The target is a DUF2185 domain-containing protein from Comamonadaceae.

Target sequence: MTWNFLQPRNLAVITTNRVVAGENEVLHVSHDEDDGGWQFLDGAAFAEADALVVGLGRMIDSDPTLAELADLPEGFVAKRRSKSDAWVRERRV

Starting nanobody: DVQLVESGGGLVNPGGSLRLSCAASGRTFSINQMGWFRQAPGKEREFVVAITRNGIILDAVSLEGRFTISRDNAKNTVYLQINSLRPEDTAVYYCASSTVTVLNDGGRLFPRFYWGQGTLVTVSS

Here is the predicted structure of the unmutated complex.
């Protein structure tokens, strides 16, 4: 499989326990302007205790459709209604 | 804050096993996960394995289960069992913990990482 991100597979990124458990899909992705960090979220409400830090490679291996976002610029978010829908990108306001 | 102390590193023969320990102290109630990273000479630090507050194990796929994490909640300690050691496993192994804060401005997450001093594992022929 080709790695398309500029960041390495071991970059620390944020997700949630529901996403890791396979209970919810990743539907909201952000590439943060402040620290260059990435978040892979399901769009649902969650508590601080639900947040997890994983490697970027683990997220892509779990859901290859996330690889499309390798060129998402800092300060942008991408959202989709379901795993089968196209991503919609917008600048975070 | 959180302090982490690793122990258990050393020199081992190929095919051998080693058990690393990491004891956490301080504000341990705020820890979302604890885990292990490693850094071989001249390479970037890489994720090995972690265990979450809820007991979910997060593995690096490339290590194919040779690394097993366990936790002793009474001691705030995690252990890394390394089996079938190979020369490419030679590295400094770092214990790491993370806490995550949700920012008020729409749920952005802000991670904070705490690292131990590292413990050297050397696999010789």
């Amino acid at each position: 499989m080709t790695w398309n991100f500029l960041q390495p597979r071991n970059l620390a990124v944020i997700t949630t326990n529901r996403v890791v458990a396979g209970e919810n899909e990743v539907l909201h992705v952000s590439h943060d302007e402040d620290d260059g960090g990435w978040q892979f979220l399901d769009g649902a409400a969650f508590a601080e205790a639900d947040a997890l830090v994983v490697g970027l490679g683990r997220m892509i291996d779990s859901d290859p459709t996330l690889a499309e976002l390798a060129d998402l610029p800092e300060g942008f978010v991408a959202k989709r209604r379901s795993k089968s829908d196209a991503w919609v990108r917008e600048r975070r306001v | 804050d959180v302090q982490l102390v690793e122990s258990g590193g050393g020199l081992v023969n190929p095919g051998g096993s080693l058990r690393l320990s990491c004891a956490a102290s301080g504000r341990t109630f705020s820890i979302n996960q604890m885990g292990w990273f490693r850094q071989a000479p001249g390479k970037e630090r890489e994720f090995v394995v972690a265990i979450t507050r809820n007991g979910i194990i997060l593995d690096a796929v490339s290590l194919e289960g040779r690394f097993t994490i366990s936790r002793d909640n009474a001691k705030n300690t995690v252990y890394l069992q390394i089996n079938s050691l190979r020369p490419e496993d030679t590295a400094v192994y770092y214990c790491a913990s993370s806490t995550v804060t949700v920012l008020n401005d729409g749920g952005r997450l802000f991670p904070r990482f705490y690292w131990g001093q590292g413990t050297l594992v050397t696999v010789s022929s």

Every structure and binding effect described here is a computational prediction, not a measurement.

## Design 1: Q33Y+P111F

With Q33Y+P111F, the nanobody is predicted to bind more loosely than the starting sequence, which remains the working design. In CDR1, Gln33 packs against target Val53 and hydrogen-bonds to its backbone, while Pro111 in CDR3 rests on target Ile14. Aromatic rings may crowd these sites, but the variant cannot be placed reliably, and neither mutation can be blamed alone.

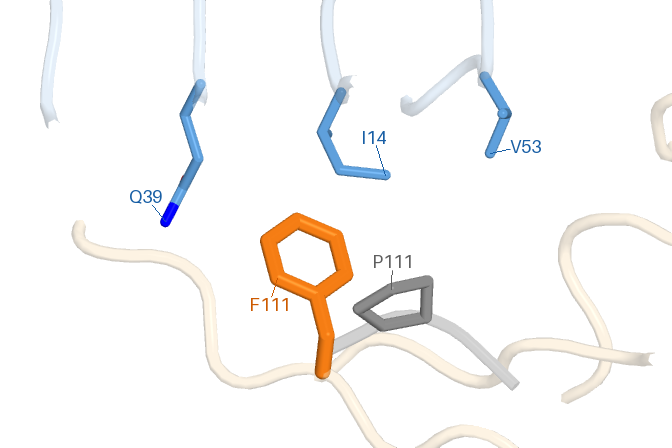
P111F is shown with the old side chain in gray, the new one in orange, and target Ile14, Gln39 and Val53 in blue. These views use one predicted model apiece and draw its polar contacts as dashes; some don't hold up in repeat predictions, and the text doesn't count them.

## Design 2: Q33T

Q33T makes predicted binding worse, so the binder keeps Gln33. Threonine is still polar but shorter, and may not reach the backbone of target Val53 as glutamine does. Without a dependable model of this complex, that remains an inference.

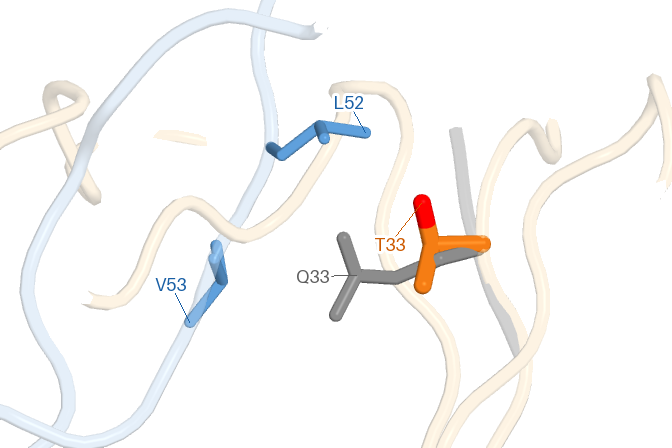
Q33T is laid onto the earlier design's pose beside target Leu52 and Val53.

## Design 3: T101K+F113M

The T101K+F113M variant is expected to bind less strongly than the working design and is set aside. In CDR3, Thr101 only grazes target Glu48, whereas Phe113 lies against target Ala12 and Val53. Flexible methionine may cover that patch less well than a ring, though the new side chains' positions are uncertain.

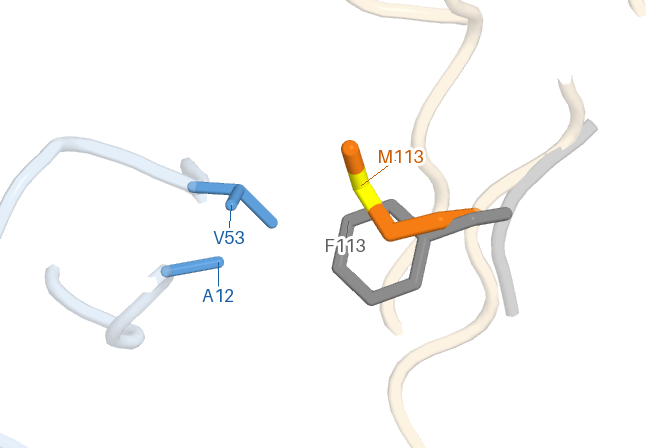
F113M is overlaid on the earlier pose with target Ala12 and Val53.

## Design 4: V100R+G107I

Carrying V100R+G107I, the binder underperforms the working design in predicted binding, and both CDR3 mutations are dropped. Val100 sits against target Ala51, and Gly107 has only marginal contact with target Gln39. No trustworthy pose emerges, but putting a charged arginine at a nonpolar contact is one plausible cost.

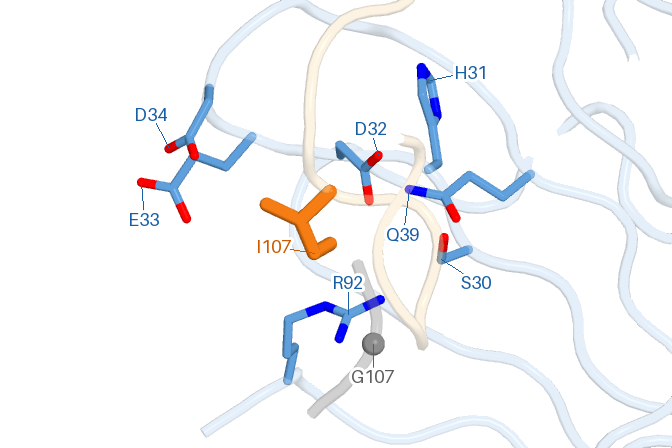
G107I is laid onto the earlier pose near target Asp32, Asp34, Gln39 and Arg92.

## Design 5: V100L+L109F

Owing to V100L+L109F, the modelled complex strengthens, and this becomes the working design. Leu100 keeps valine's contact with target Ala51 and also reaches Ile14. Further along CDR3, Phe109 retains leucine's packing against target Ile14 and Phe46 and its backbone hydrogen bond to Gln39. It no longer packs against that glutamine, but adds target Thr16, Leu41 and Ala51.

The two larger side chains seem to fill a shared hydrophobic patch more completely. Elsewhere, binder Val102 gains contact with target Phe46, and binder Arg108 forms a salt bridge with target Asp32.

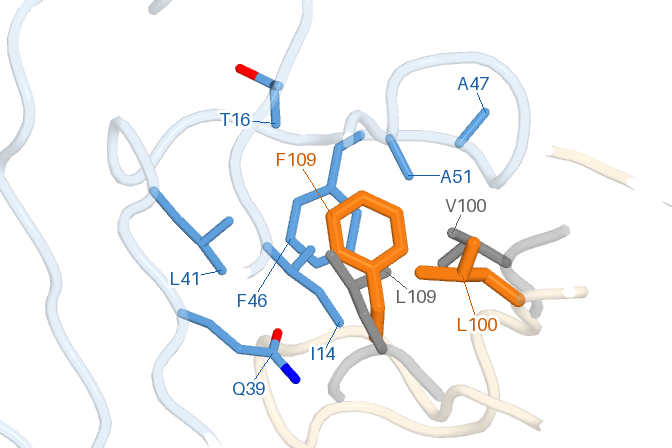
V100L+L109F is shown among target Ile14, Thr16, Gln39, Leu41, Phe46 and Ala51.

## Design 6: N32I+F109A

N32I+F109A is predicted to give a looser binder than the working design and is not kept. In CDR1, Ile32 trades asparagine's hydrogen bond to the backbone of target Ala51 for packing against Val53. Binder Ala109 still bonds to target Gln39 through its backbone, but all the ring's packing is gone. Emptying that hydrophobic site is a likely cost, though the lost CDR1 bond may also matter.

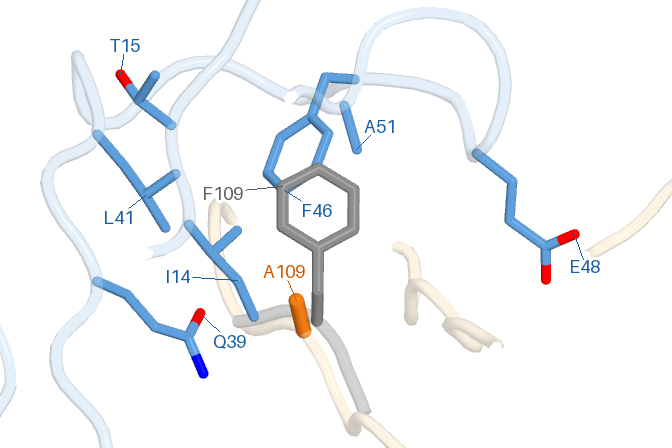
F109A is shown with target Ile14, Gln39, Leu41, Phe46 and Ala51.

## Design 7: T101N+G106Y

T101N+G106Y makes computed binding far worse, leaving the working design unchanged. In CDR3, Thr101 by now packs against target Glu48, while Gly106 has no stable partner. Asparagine could weaken that packing, or tyrosine could disturb the loop, but the variant's placement is too uncertain to explain the drop.

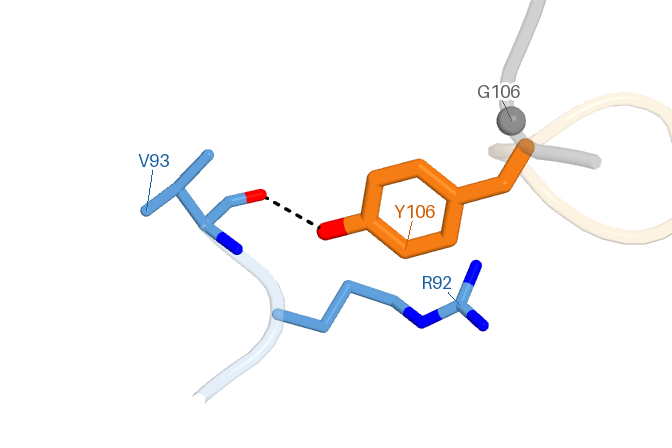
G106Y is shown near target Arg92 and Val93.

## Design 8: G106D+R108Y

The G106D+R108Y variant is predicted to bind far less strongly than the working design and is discarded. Binder Arg108 forms salt bridges with target Asp32 and Asp34 and packs against Gln39 and Arg92, despite the latter's like charge. Tyrosine cannot replace those bridges, and an aspartate at binder position 106 brings negative charge toward an acidic region. Both are possible causes, as the variant has no reliable pose.

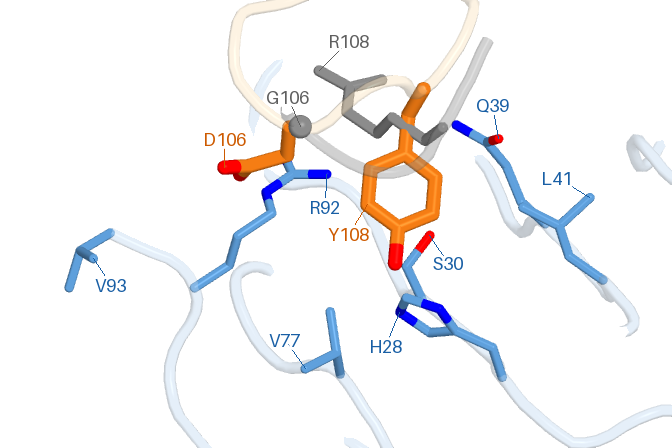
G106D+R108Y is shown with target His28, Gln39, Leu41 and Arg92.

## Design 9: V102P+G107R

The binder carrying V102P+G107R far outperforms the working design in predicted binding and takes its place. Pro102 keeps valine's packing against target Phe46, Ala47 and Glu48 but loses the backbone hydrogen bond to Glu48. Where Gly107 brushes target Leu41 and Phe46, Arg107 lies near target Lys79, an unfavorable pairing of charges.

These local contacts do not explain the gain. Proline may steady CDR3 in a useful shape, and new contacts appear elsewhere: binder Asn32 bonds to the backbone of target Glu48, while framework Phe37 and Glu46 meet target Ala12 and Asn10, respectively.

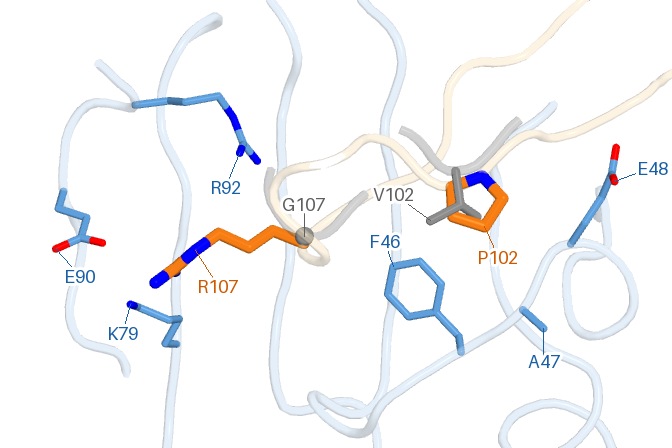
V102P+G107R is shown with target Phe46, Ala47, Glu48 and Lys79.

## Design 10: S98K+L100T

With S98K+L100T, the modelled complex weakens greatly, so neither CDR3 mutation is carried forward. Ser98 hardly reaches target Val53, whereas Lys98 packs against Leu52 and Val53 and bonds to the backbone of Ala51. Binder Thr100 bonds to the backbone of target Glu48 and still touches Ala51, but gives up leucine's contacts with Ile14 and Val53. Binder Ile57 also loses its backbone hydrogen bond to target Arg58. The new bonds probably fail to repay the lost packing and the cost of stripping water from polar groups.

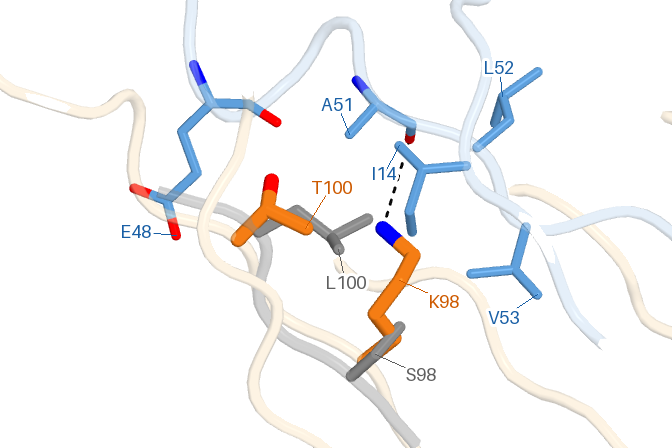
S98K+L100T is shown with target Ile14, Glu48, Ala51, Leu52 and Val53.

## Design 11: S30E+R108Y

S30E+R108Y is expected to bind far more loosely than the working design and is rejected. Ser30 in CDR1 makes no lasting contact, while binder Arg108 pairs with target Asp32 and lies against Arg92. The variant cannot be positioned with confidence. A second large loss involving R108Y suggests that the arginine matters, although both designs include another mutation.

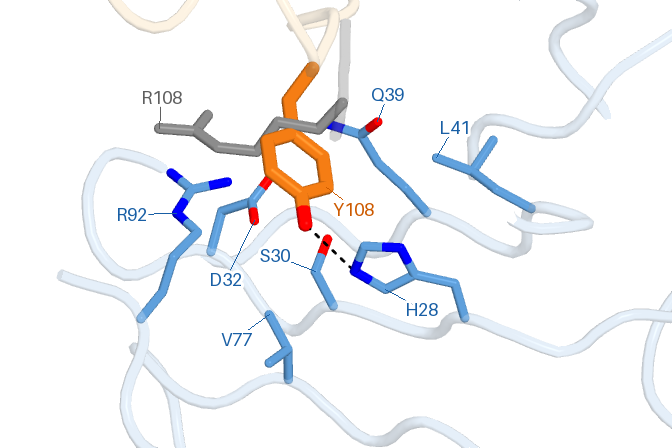
R108Y is shown with target His28, Asp32, Gln39 and Arg92.

## Design 12: S98I+G106L

S98I+G106L makes predicted binding better, and both mutations join the working design. Ile98 packs against target Val53, which serine only skims, and a nonpolar side chain plausibly suits this strand better than lysine. Gly106 has only faint contact with target Phe46, whereas Leu106 hydrogen-bonds through its backbone to target Arg92.

Other contacts shift too. Binder Phe47 gains packing against target Val53, and binder Asn104 against target Ala45. In CDR1, Asn32 loses its bonds to the backbone of target Glu48 and Ala51, while binder Gln33 picks up a bond to that alanine's backbone and leaves target Val53.

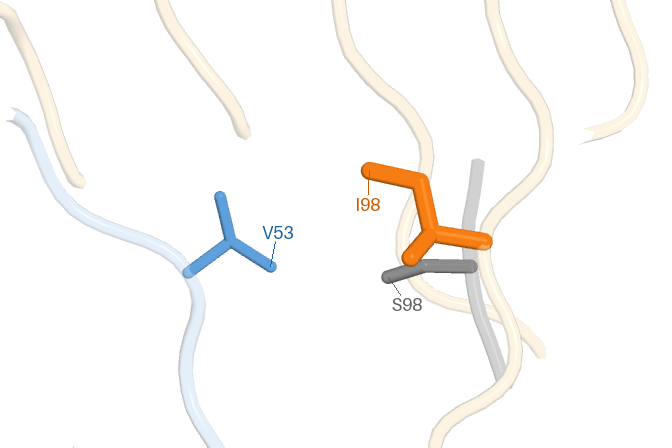
S98I is shown beside target Val53.

## Design 13: P111V

The P111V variant is computed to bind more strongly than the working design and replaces it. Proline and valine both pack against target Ile14, so the contacts do not reveal why. Valine may fit more snugly or relax the CDR3 backbone, without the bulk of the phenylalanine tried earlier.

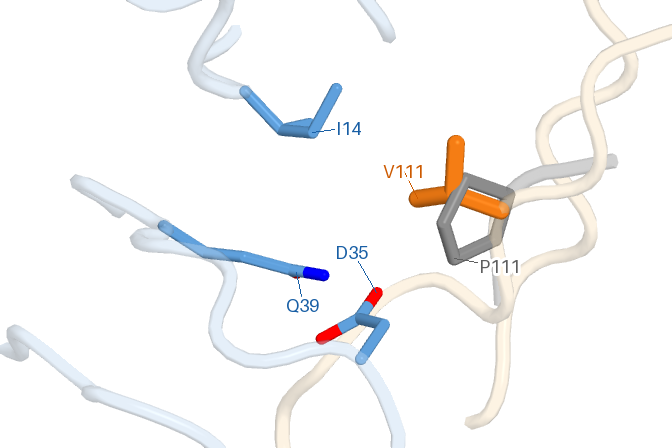
P111V is shown with target Ile14, Asp35 and Gln39.

## Design 14: T52Y

Carrying T52Y, the binder falls short of the working design in predicted binding, so Thr52 stays. This CDR2 threonine scarcely meets target Leu52. Tyrosine packs against target Ala49 and Leu52 and bonds to the backbone of Glu48 and Ala51, while binder Leu58 gains contact with target Val20. The added contacts do not explain the loss, which might reflect strain in accommodating the ring.

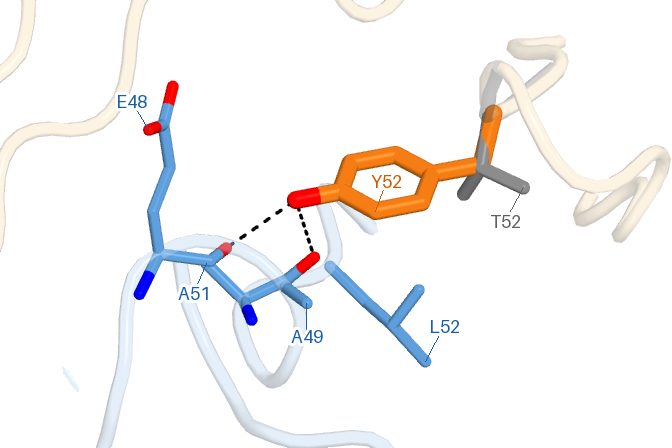
T52Y is shown with target Glu48, Ala49, Ala51 and Leu52.

## Design 15: I31E+N104P

After I31E+N104P, the modelled complex is about as strong as before, and the working design stands. Either residue at CDR1 position 31 only grazes target Glu48. In CDR3, Pro104 loses asparagine's packing against target Ala45 and Phe46 and its bond to the Phe46 backbone. Binder Arg108 loses a salt bridge to target Asp35, and binder Phe109 loses contact with target Thr16. New packing between binder Leu106 and target Arg92 may compensate, or the lost contacts may contribute little.

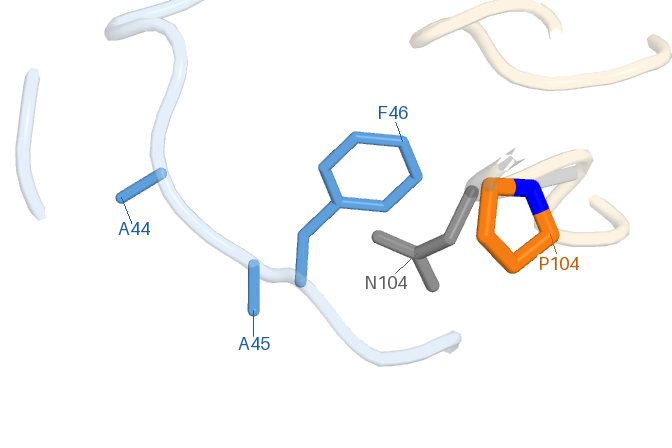
N104P is shown with target Ala44, Ala45 and Phe46.

## Design 16: D59E+R107H

D59E+R107H is nearly indistinguishable from the working design in predicted binding and is not adopted. At CDR2 position 59, both acids make only slight contact with target Arg58. Binder Arg107 by now rests on target His28 and bonds to the backbone of Gly43. Histidine keeps both interactions and adds packing against target Leu41, Gly43, Ala44 and Phe46, which suggests that a full positive charge is not essential here.

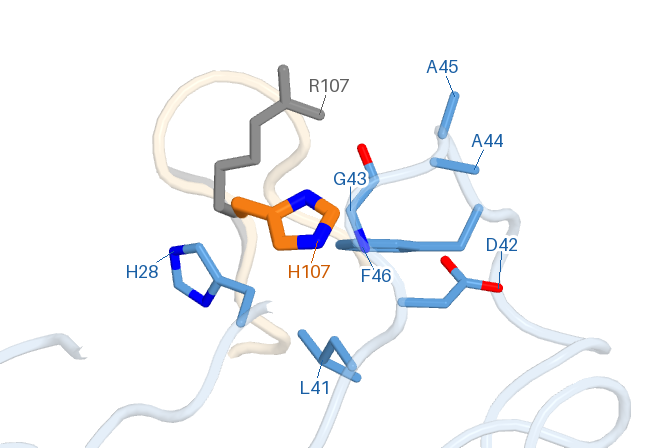
R107H is shown with target His28, Leu41, Gly43, Ala44 and Phe46.

## What the predictions favor

The best design overall is design 13, which carries S98I+V100L+V102P+G106L+G107R+L109F+P111V. It is predicted to bind far better than the starting nanobody, with a confidently modelled interface.

Final sequence: DVQLVESGGGLVNPGGSLRLSCAASGRTFSINQMGWFRQAPGKEREFVVAITRNGIILDAVSLEGRFTISRDNAKNTVYLQINSLRPEDTAVYYCASITLTPLNDLRRFFVRFYWGQGTLVTVSS

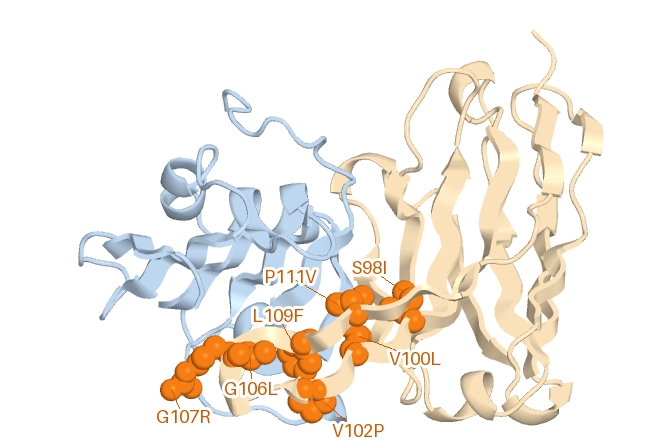
The final complex shows the target in pale blue and the binder in pale orange, with the mutated side chains as orange spheres.

The predictions favor a CDR3 that covers the target's hydrophobic strand residues with nonpolar side chains. Binder Ile98, Leu100 and a compact Val111 together cover target Ile14, Ala51 and Val53, and an aromatic ring at binder position 109 extends that coverage to target Leu41 and Phe46. Binder Pro102 lies along target residues 46 to 48. Of the retained mutations, only P111V is tested alone, so the others earn their support as pairs.

Around this core, the models favor an arginine at binder position 108, facing target Asp32, Asp34 and Asp35, and a glutamine at binder position 33 to reach the target backbone. The framework contributes as well, with Phe37 and Phe47 on target Ala12, and binder Glu46 and Ser62 bonding to target Asn10. Binder positions 31, 59, 104 and 107 appear to tolerate some change.

On the binder, the predictions argue against threonine at 33 and tyrosine at 52. With less certainty, because the mutations come in pairs, they also argue against lysine at 98, polar or charged residues at 100, replacing Arg108, removing the ring at 109 or 113, and adding one at 111. Extra contacts alone do not guarantee better predicted binding.